# Tuning a nanobody against nematode profilin

The surface this nanobody covers is mostly helical, formed where the two ends of the target's chain lie side by side. The target is a nematode profilin, from a family of small actin-binding proteins. All structures here are computed, and each change in binding is a prediction rather than a measurement.

Target: MSWNDIISNNLVGSGNVSKAAILGFDGSVWAKSDNFNVSVEEAVAAGKCFTQLDALLGTGLRLEGQKYLVLNADEDRIIGKQGASGFFIYKTSKAVIISIYEQGLQPEMCSKTTGALADYFKSIGY

Starting nanobody: EVQLVESGGGLVQAGGSLRLSCVASGIIRLTGLTAWYRQPPGNERDWVATIIGSETIYADSVKGRFTVSRDNAKNTLYLQMNSLEPEDTATYYCWDLQGAIWGQGTLVTVSS

Here is the predicted structure of the unmutated complex.
Amino acid sequence: MSWNDIISNNLVGSGNVSKAAILGFDGSVWAKSDNFNVSVEEAVAAGKCFTQLDALLGTGLRLEGQKYLVLNADEDRIIGKQGASGFFIYKTSKAVIISIYEQGLQPEMCSKTTGALADYFKSIGY
Amino acid sequence: EVQLVESGGGLVQAGGSLRLSCVASGIIRLTGLTAWYRQPPGNERDWVATIIGSETIYADSVKGRFTVSRDNAKNTLYLQMNSLEPEDTATYYCWDLQGAIWGQGTLVTVSS
Repeated sequence: MSWNDIISNNLVGSGNVSKAAILGFDGSVWAKSDNFNVSVEEAVAAGKCFTQLDALLGTGLRLEGQKYLVLNADEDRIIGKQGASGFFIYKTSKAVIISIYEQGLQPEMCSKTTGALADYFKSIGY
Repeated sequence: EVQLVESGGGLVQAGGSLRLSCVASGIIRLTGLTAWYRQPPGNERDWVATIIGSETIYADSVKGRFTVSRDNAKNTLYLQMNSLEPEDTATYYCWDLQGAIWGQGTLVTVSS
């Protein structure tokens, strides 16, 4: 399975997502789009974010050096926003999928695209 | 309006073969990640096979017996099912990631 092809063709290539990554729960980067400059520290925090839901609403989450306010967080999905940009993080059985939308893209479509991939991962054991 | 339509289901004896088809219409092109699932009677929907580009991936229970393929010119996904067993009895669905949509399903019944 080519994780990078999934990112480029099925997330960013959908036209609904500006940047994306797939991370293990330990923060290991399974794949990311070339334009997503997430640091090691940020990847670790994002991979573990579902274990810290209450704290996350207060602290936000940093991606590419930018702090996003966490607007909503539940066991399946976390939503963040920074200006005209935002993120969705969906949990699967073994990973988290991060998508970023920027100005000009629709948040609902970014979420739908990311969620569909997360559902697929869960169905195949990931 | 976009649709996925499965066909080719039916009644077959154990050891037999069937070929399922899934045709996409509207704006959906079956050129990305597409998959077959099945829902046995009274059970949850289970993943069967995926095709991504030229790569194919199978659930362990069907590996070696089922083959997924597609014909981009006909916008059609196929599932060739060989050496069918009664446990393969299910409604089979196709699914497309790009459209995030399911077909209506086609029933396969494998008798002993």

Numbering runs sequentially along each chain, without an antibody scheme.

At the start, the binder's L33, T50 and W95 gather around the target's Y120, while L97 rests against N10, A116 and L117. Framework residues Y37 and W47 cover the target's S123, with W47 also reaching I124. In CDR2, E55 and I57 meet the target's M1.

## 1. G53N

G to N at position 53 improves predicted binding over the starting design. This CDR2 glycine has no lasting contact, whereas asparagine just reaches the target's D5, and its amide is a plausible partner for that carboxylate. The binder's Q98 also picks up the target's S14. This variant becomes the running best.

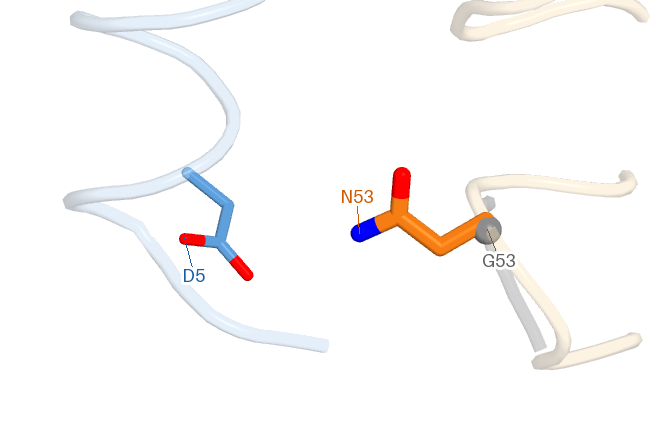
G53N near the target's D5, with the old residue in gray, the new one in orange and the target in blue. Throughout, dashed lines are the polar contacts of just the one model drawn; the description keeps to bonds found in a majority of the models.

## 2. L33E and G99Q

This variant has L to E at position 33 and G to Q at position 99, and its predicted binding is far weaker. L33, in CDR1, lies against the target's Y120 and hydrogen-bonds to N10 through its backbone; G99, in CDR3, only grazes K112. The variant cannot be placed reliably. A charge beside the aromatic ring may be costly, though either mutation could be responsible.

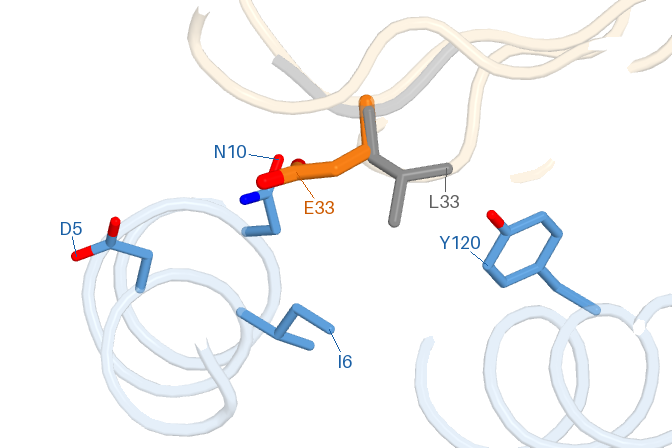
L33E, overlaid on the earlier pose, with the target's I6, N10 and Y120.

## 3. I52L and A100T

I to L at position 52, with A to T at position 100, probably makes a better binder. In CDR2, I52 skims the target's I6 and N10, while leucine, branching farther from the backbone, settles against M1. In CDR3, threonine keeps alanine's contact with K112. Their contributions cannot be separated, and both join the running best.

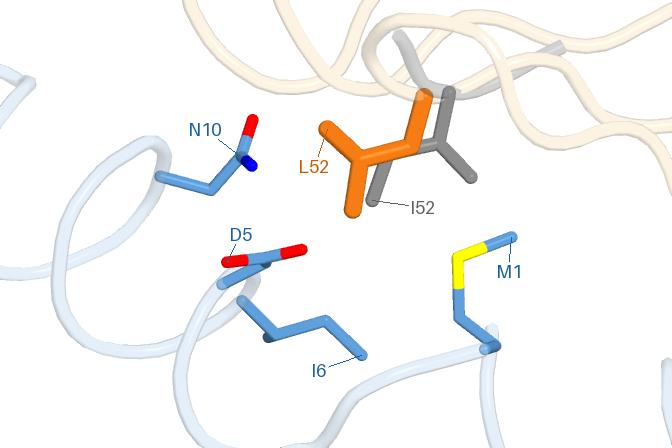
I52L with the target's M1, D5, I6 and N10.

## 4. L33N

With L to N at position 33, the binder is expected to hold the target much less tightly. Leucine touches the target's N10 and Y120, and asparagine leaves no dependable binding arrangement. The two are similar in size, which suggests that this spot needs a nonpolar side chain.

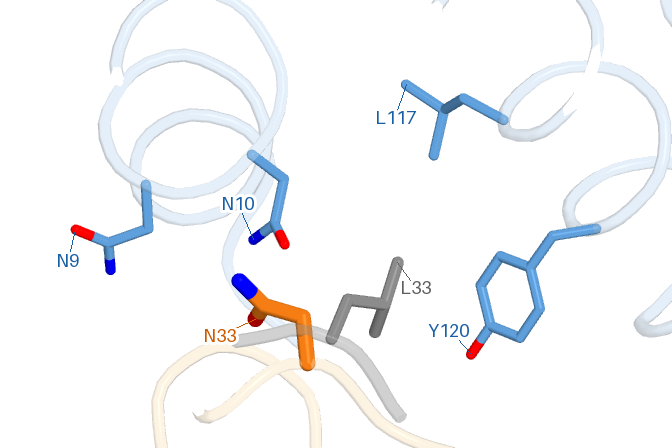
L33N, overlaid on the earlier pose, with the target's N9, N10, L117 and Y120.

## 5. I57F and W95L

I to F at position 57 and W to L at position 95 bring a large predicted loss. I57 touches the target's M1, and W95, in CDR3, spans A116 and Y120. The variant's position on the target is uncertain. Leucine may be too small to replace tryptophan's broad ring, but the bulkier F57 could also contribute.

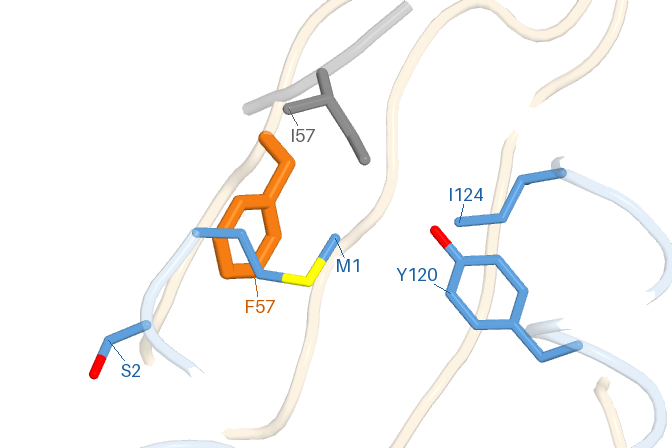
I57F with the target's M1, S2, Y120 and I124.

## 6. I57E and Q98R

I to E at position 57 and Q to R at position 98 improve modelled engagement. Glutamate preserves the contact with the target's M1. In CDR3, glutamine only brushes G13 and S14, while arginine, a long hydrogen-bond donor, bonds to the backbone of N9 and lies along N10.

Elsewhere, the binder's L33 gains the target's I6, and T100 forms a hydrogen bond to T113. The pair may seat the whole interface more snugly, and both mutations are carried forward.

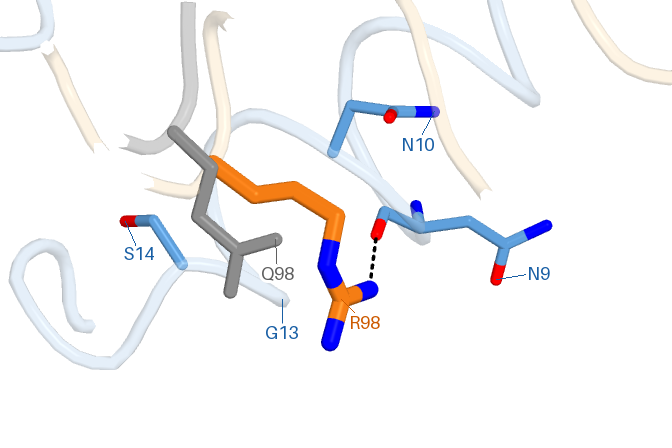
Q98R with the target's N9, N10, G13 and S14.

## 7. N53I and L97P

Next come N to I at position 53 and L to P at position 97, with computed binding far below the running best. By now, N53 hydrogen-bonds to the target's D5, and L97, in CDR3, bridges N10, T113, A116 and L117. No convincing complex emerges. Isoleucine's side chain cannot make that bond, and proline shortens the reach and constrains the backbone, so either could hurt.

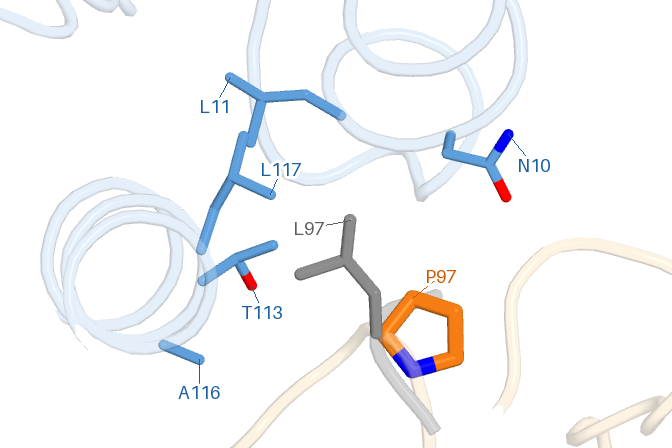
L97P, overlaid on the earlier pose, with the target's N10, T113, A116 and L117.

## 8. L97W

L to W at position 97 probably gives a much worse binder. Leucine's place between the target's N10 and the helix carrying L117 gives way to an uncertain fit. Tryptophan is also hydrophobic, so the likely problem is its size and shape.

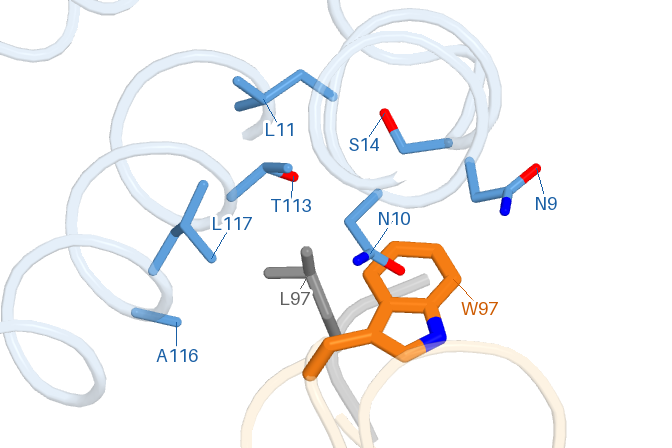
L97W with the target's N10, L11, T113, A116 and L117.

## 9. L52D and R98Y

With L to D at position 52 and R to Y at position 98, the binder may well bind far less avidly. Aspartate trades leucine's contacts with the target's M1 and D5 for a hydrogen bond to N10. Tyrosine leaves N9 and N10 for S14.

The binder's E57 gains a bond to the backbone of M1, but the L33–I6 contact and the N53–D5 and T100–T113 bonds disappear. The new hydrogen bonds apparently cannot make up for the disruption.

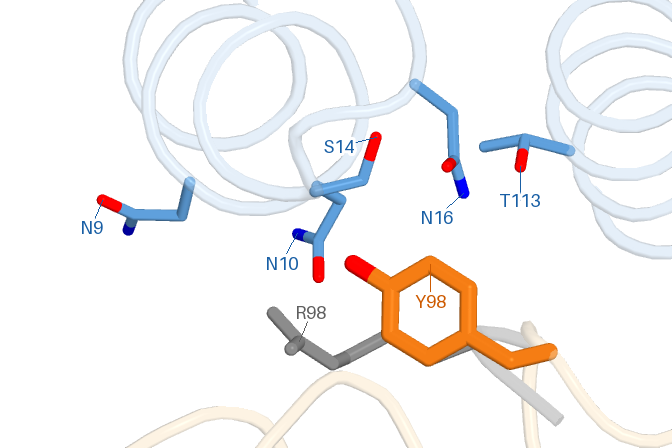
R98Y with the target's N9, N10 and S14, the old binder overlaid on the new pose.

## 10. G32N and L97I

G to N at position 32 and L to I at position 97 mean a steep drop in predicted binding. G32, in CDR1, hardly meets the target's N10, while asparagine bonds to it and touches N9. Isoleucine keeps A116 and L117 but gives up N10 and T113.

The binder's L33 loses both I6 and its backbone bond to N10, and L52 loses D5. One local gain thus comes with several losses.

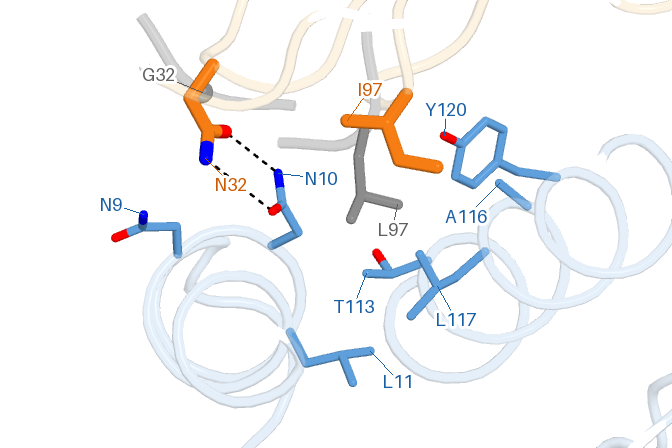
L97I and G32N with the target's N9, N10, T113, A116 and L117.

## 11. G32N and T100L

G to N at position 32, now with T to L at position 100, sharply reduces modelled engagement. N32 again reaches the target's N9 and N10. Leucine still touches K112 but, lacking a hydroxyl, loses the bond and contact with T113.

The binder's L33 and L52 suffer the same losses as in the previous variant. This hints that N32 displaces its neighbors, although it is never tested alone.

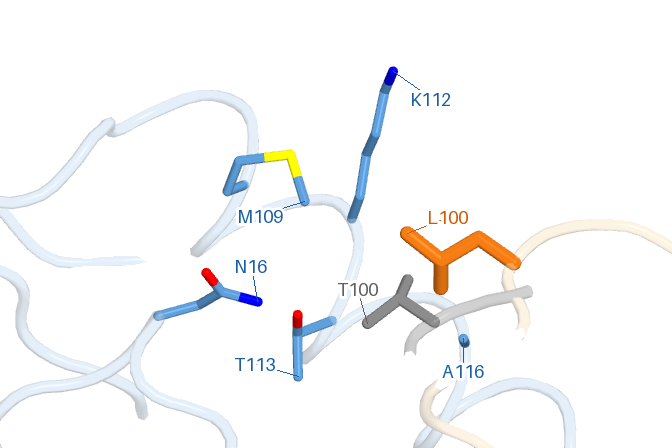
T100L with the target's K112, T113 and A116.

## 12. L52V and R98Y

For L to V at position 52 with R to Y at position 98, predicted binding is much weaker. The shorter valine loses the target's M1 and only skims D5 and N10. Tyrosine keeps arginine's contacts with N9 and N10 and adds G13 and S14, while the binder's T100 loses its bond to T113.

That bond is missing from both Y98 variants, but each also changes position 52, so the cause remains open.

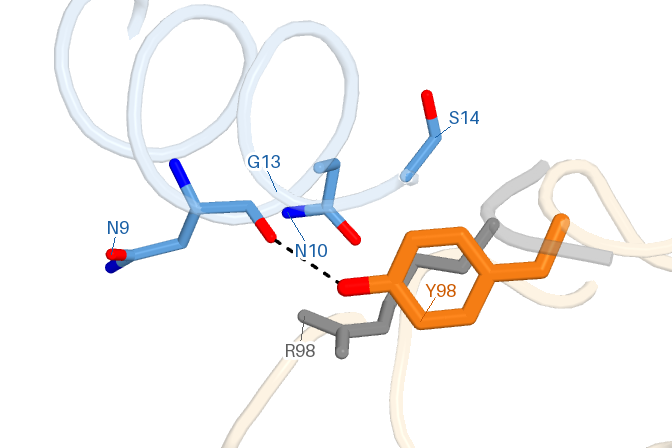
R98Y with the target's N9, N10, G13 and S14.

## 13. L33E and L97A

L to E at position 33 and L to A at position 97 probably make a far poorer binder. Together, these leucines cover the target's I6, N10, T113, A116, L117 and Y120. The variant finds no reliable placement, plausibly because it adds a charge and leaves a gap in the nonpolar center.

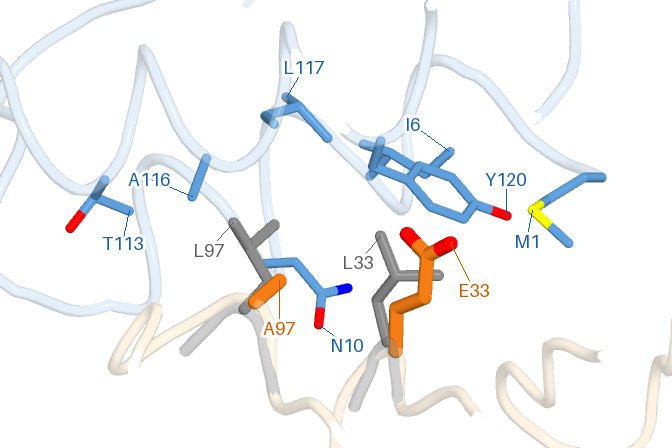
L33E and L97A, overlaid on the earlier pose, with the target's I6, N10, A116, L117 and Y120.

## 14. L97V

With L to V at position 97, the binder is predicted to grip much more weakly. Valine retains the target's N10 and L117 but misses T113 and A116. The binder's L33 also loses side-on contact with I6 and N10, and L52 loses D5. Removing just one carbon and moving the branch point appears to loosen the neighboring loops too.

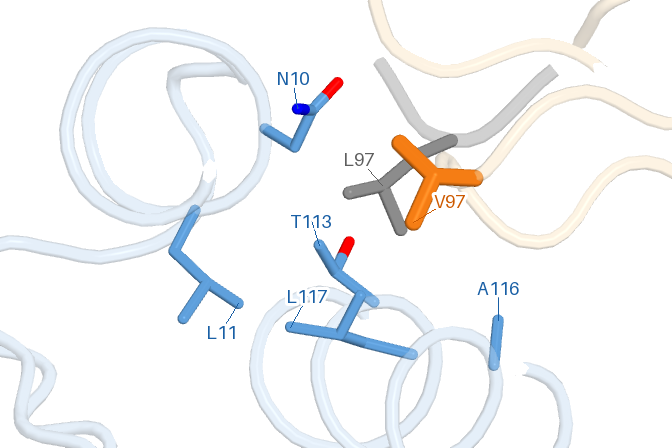
L97V with the target's N10, T113, A116 and L117.

## 15. E55V and L97P

E to V at position 55 and L to P at position 97 produce a large computed loss. Valine removes the carboxylate from a residue that bonds to the backbone of the target's M1, proline replaces the bridging leucine, and the complex becomes uncertain. Given the other results at position 97, proline could suffice, so this says little about E55.

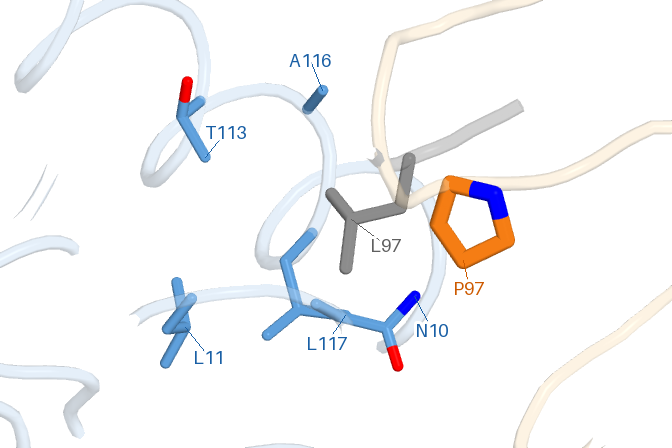
L97P with the target's N10, T113, A116 and L117.

## 16. W95K and T100A

W to K at position 95 and T to A at position 100 greatly reduce predicted engagement. W95 covers the target's A116 and Y120, T100 meets K112 and T113, and the variant has no trustworthy fit. Earlier designs accommodate A100, so replacing the aromatic ring with a flexible, charged chain is the likelier cause.

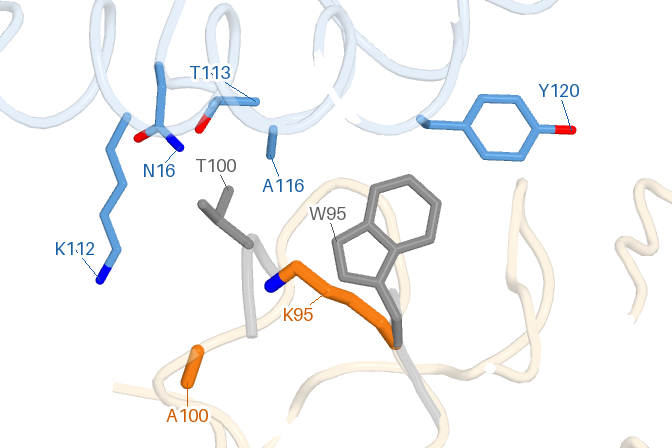
T100A and W95K, overlaid on the earlier pose, with the target's K112, T113, A116 and Y120.

## What this target wants

The best design is variant 6, which carries I52L, G53N, I57E, Q98R and A100T and is predicted to bind far better than the start.

Final nanobody: EVQLVESGGGLVQAGGSLRLSCVASGIIRLTGLTAWYRQPPGNERDWVATILNSETEYADSVKGRFTVSRDNAKNTLYLQMNSLEPEDTATYYCWDLRGTIWGQGTLVTVSS

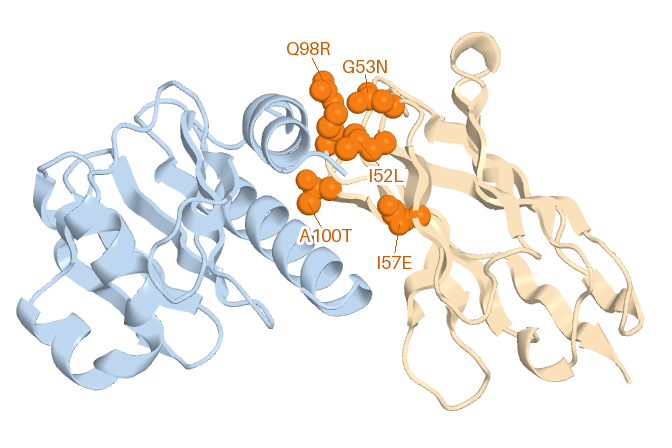
The final complex, with the target in pale blue, the binder in pale orange and the changed side chains as orange spheres.

The predictions favor a closely fitted nonpolar center: the binder's L33 against the target's I6, N10 and Y120, W95 over A116 and Y120, and L97 between the helices. The evidence is clearest for the leucines, where single mutations fare badly. The binder's Y37, W47 and T50 keep their contacts around Y120, S123 and I124, but are never varied.

Around that center, the predictions favor L52 against the target's M1 and D5, with hydrogen bonds from N53 to D5, R98 to the backbone of N9, and T100 to T113. The binder's E55 and E57 attend to M1. Apart from N53, the new residues arrive in pairs, so their individual value is less certain.

The modelled results argue against polar side chains at position 33, a larger or smaller residue at 97 and, more tentatively, giving up W95 or G32. An added hydrogen bond seems to be worth little when the surrounding contacts come apart.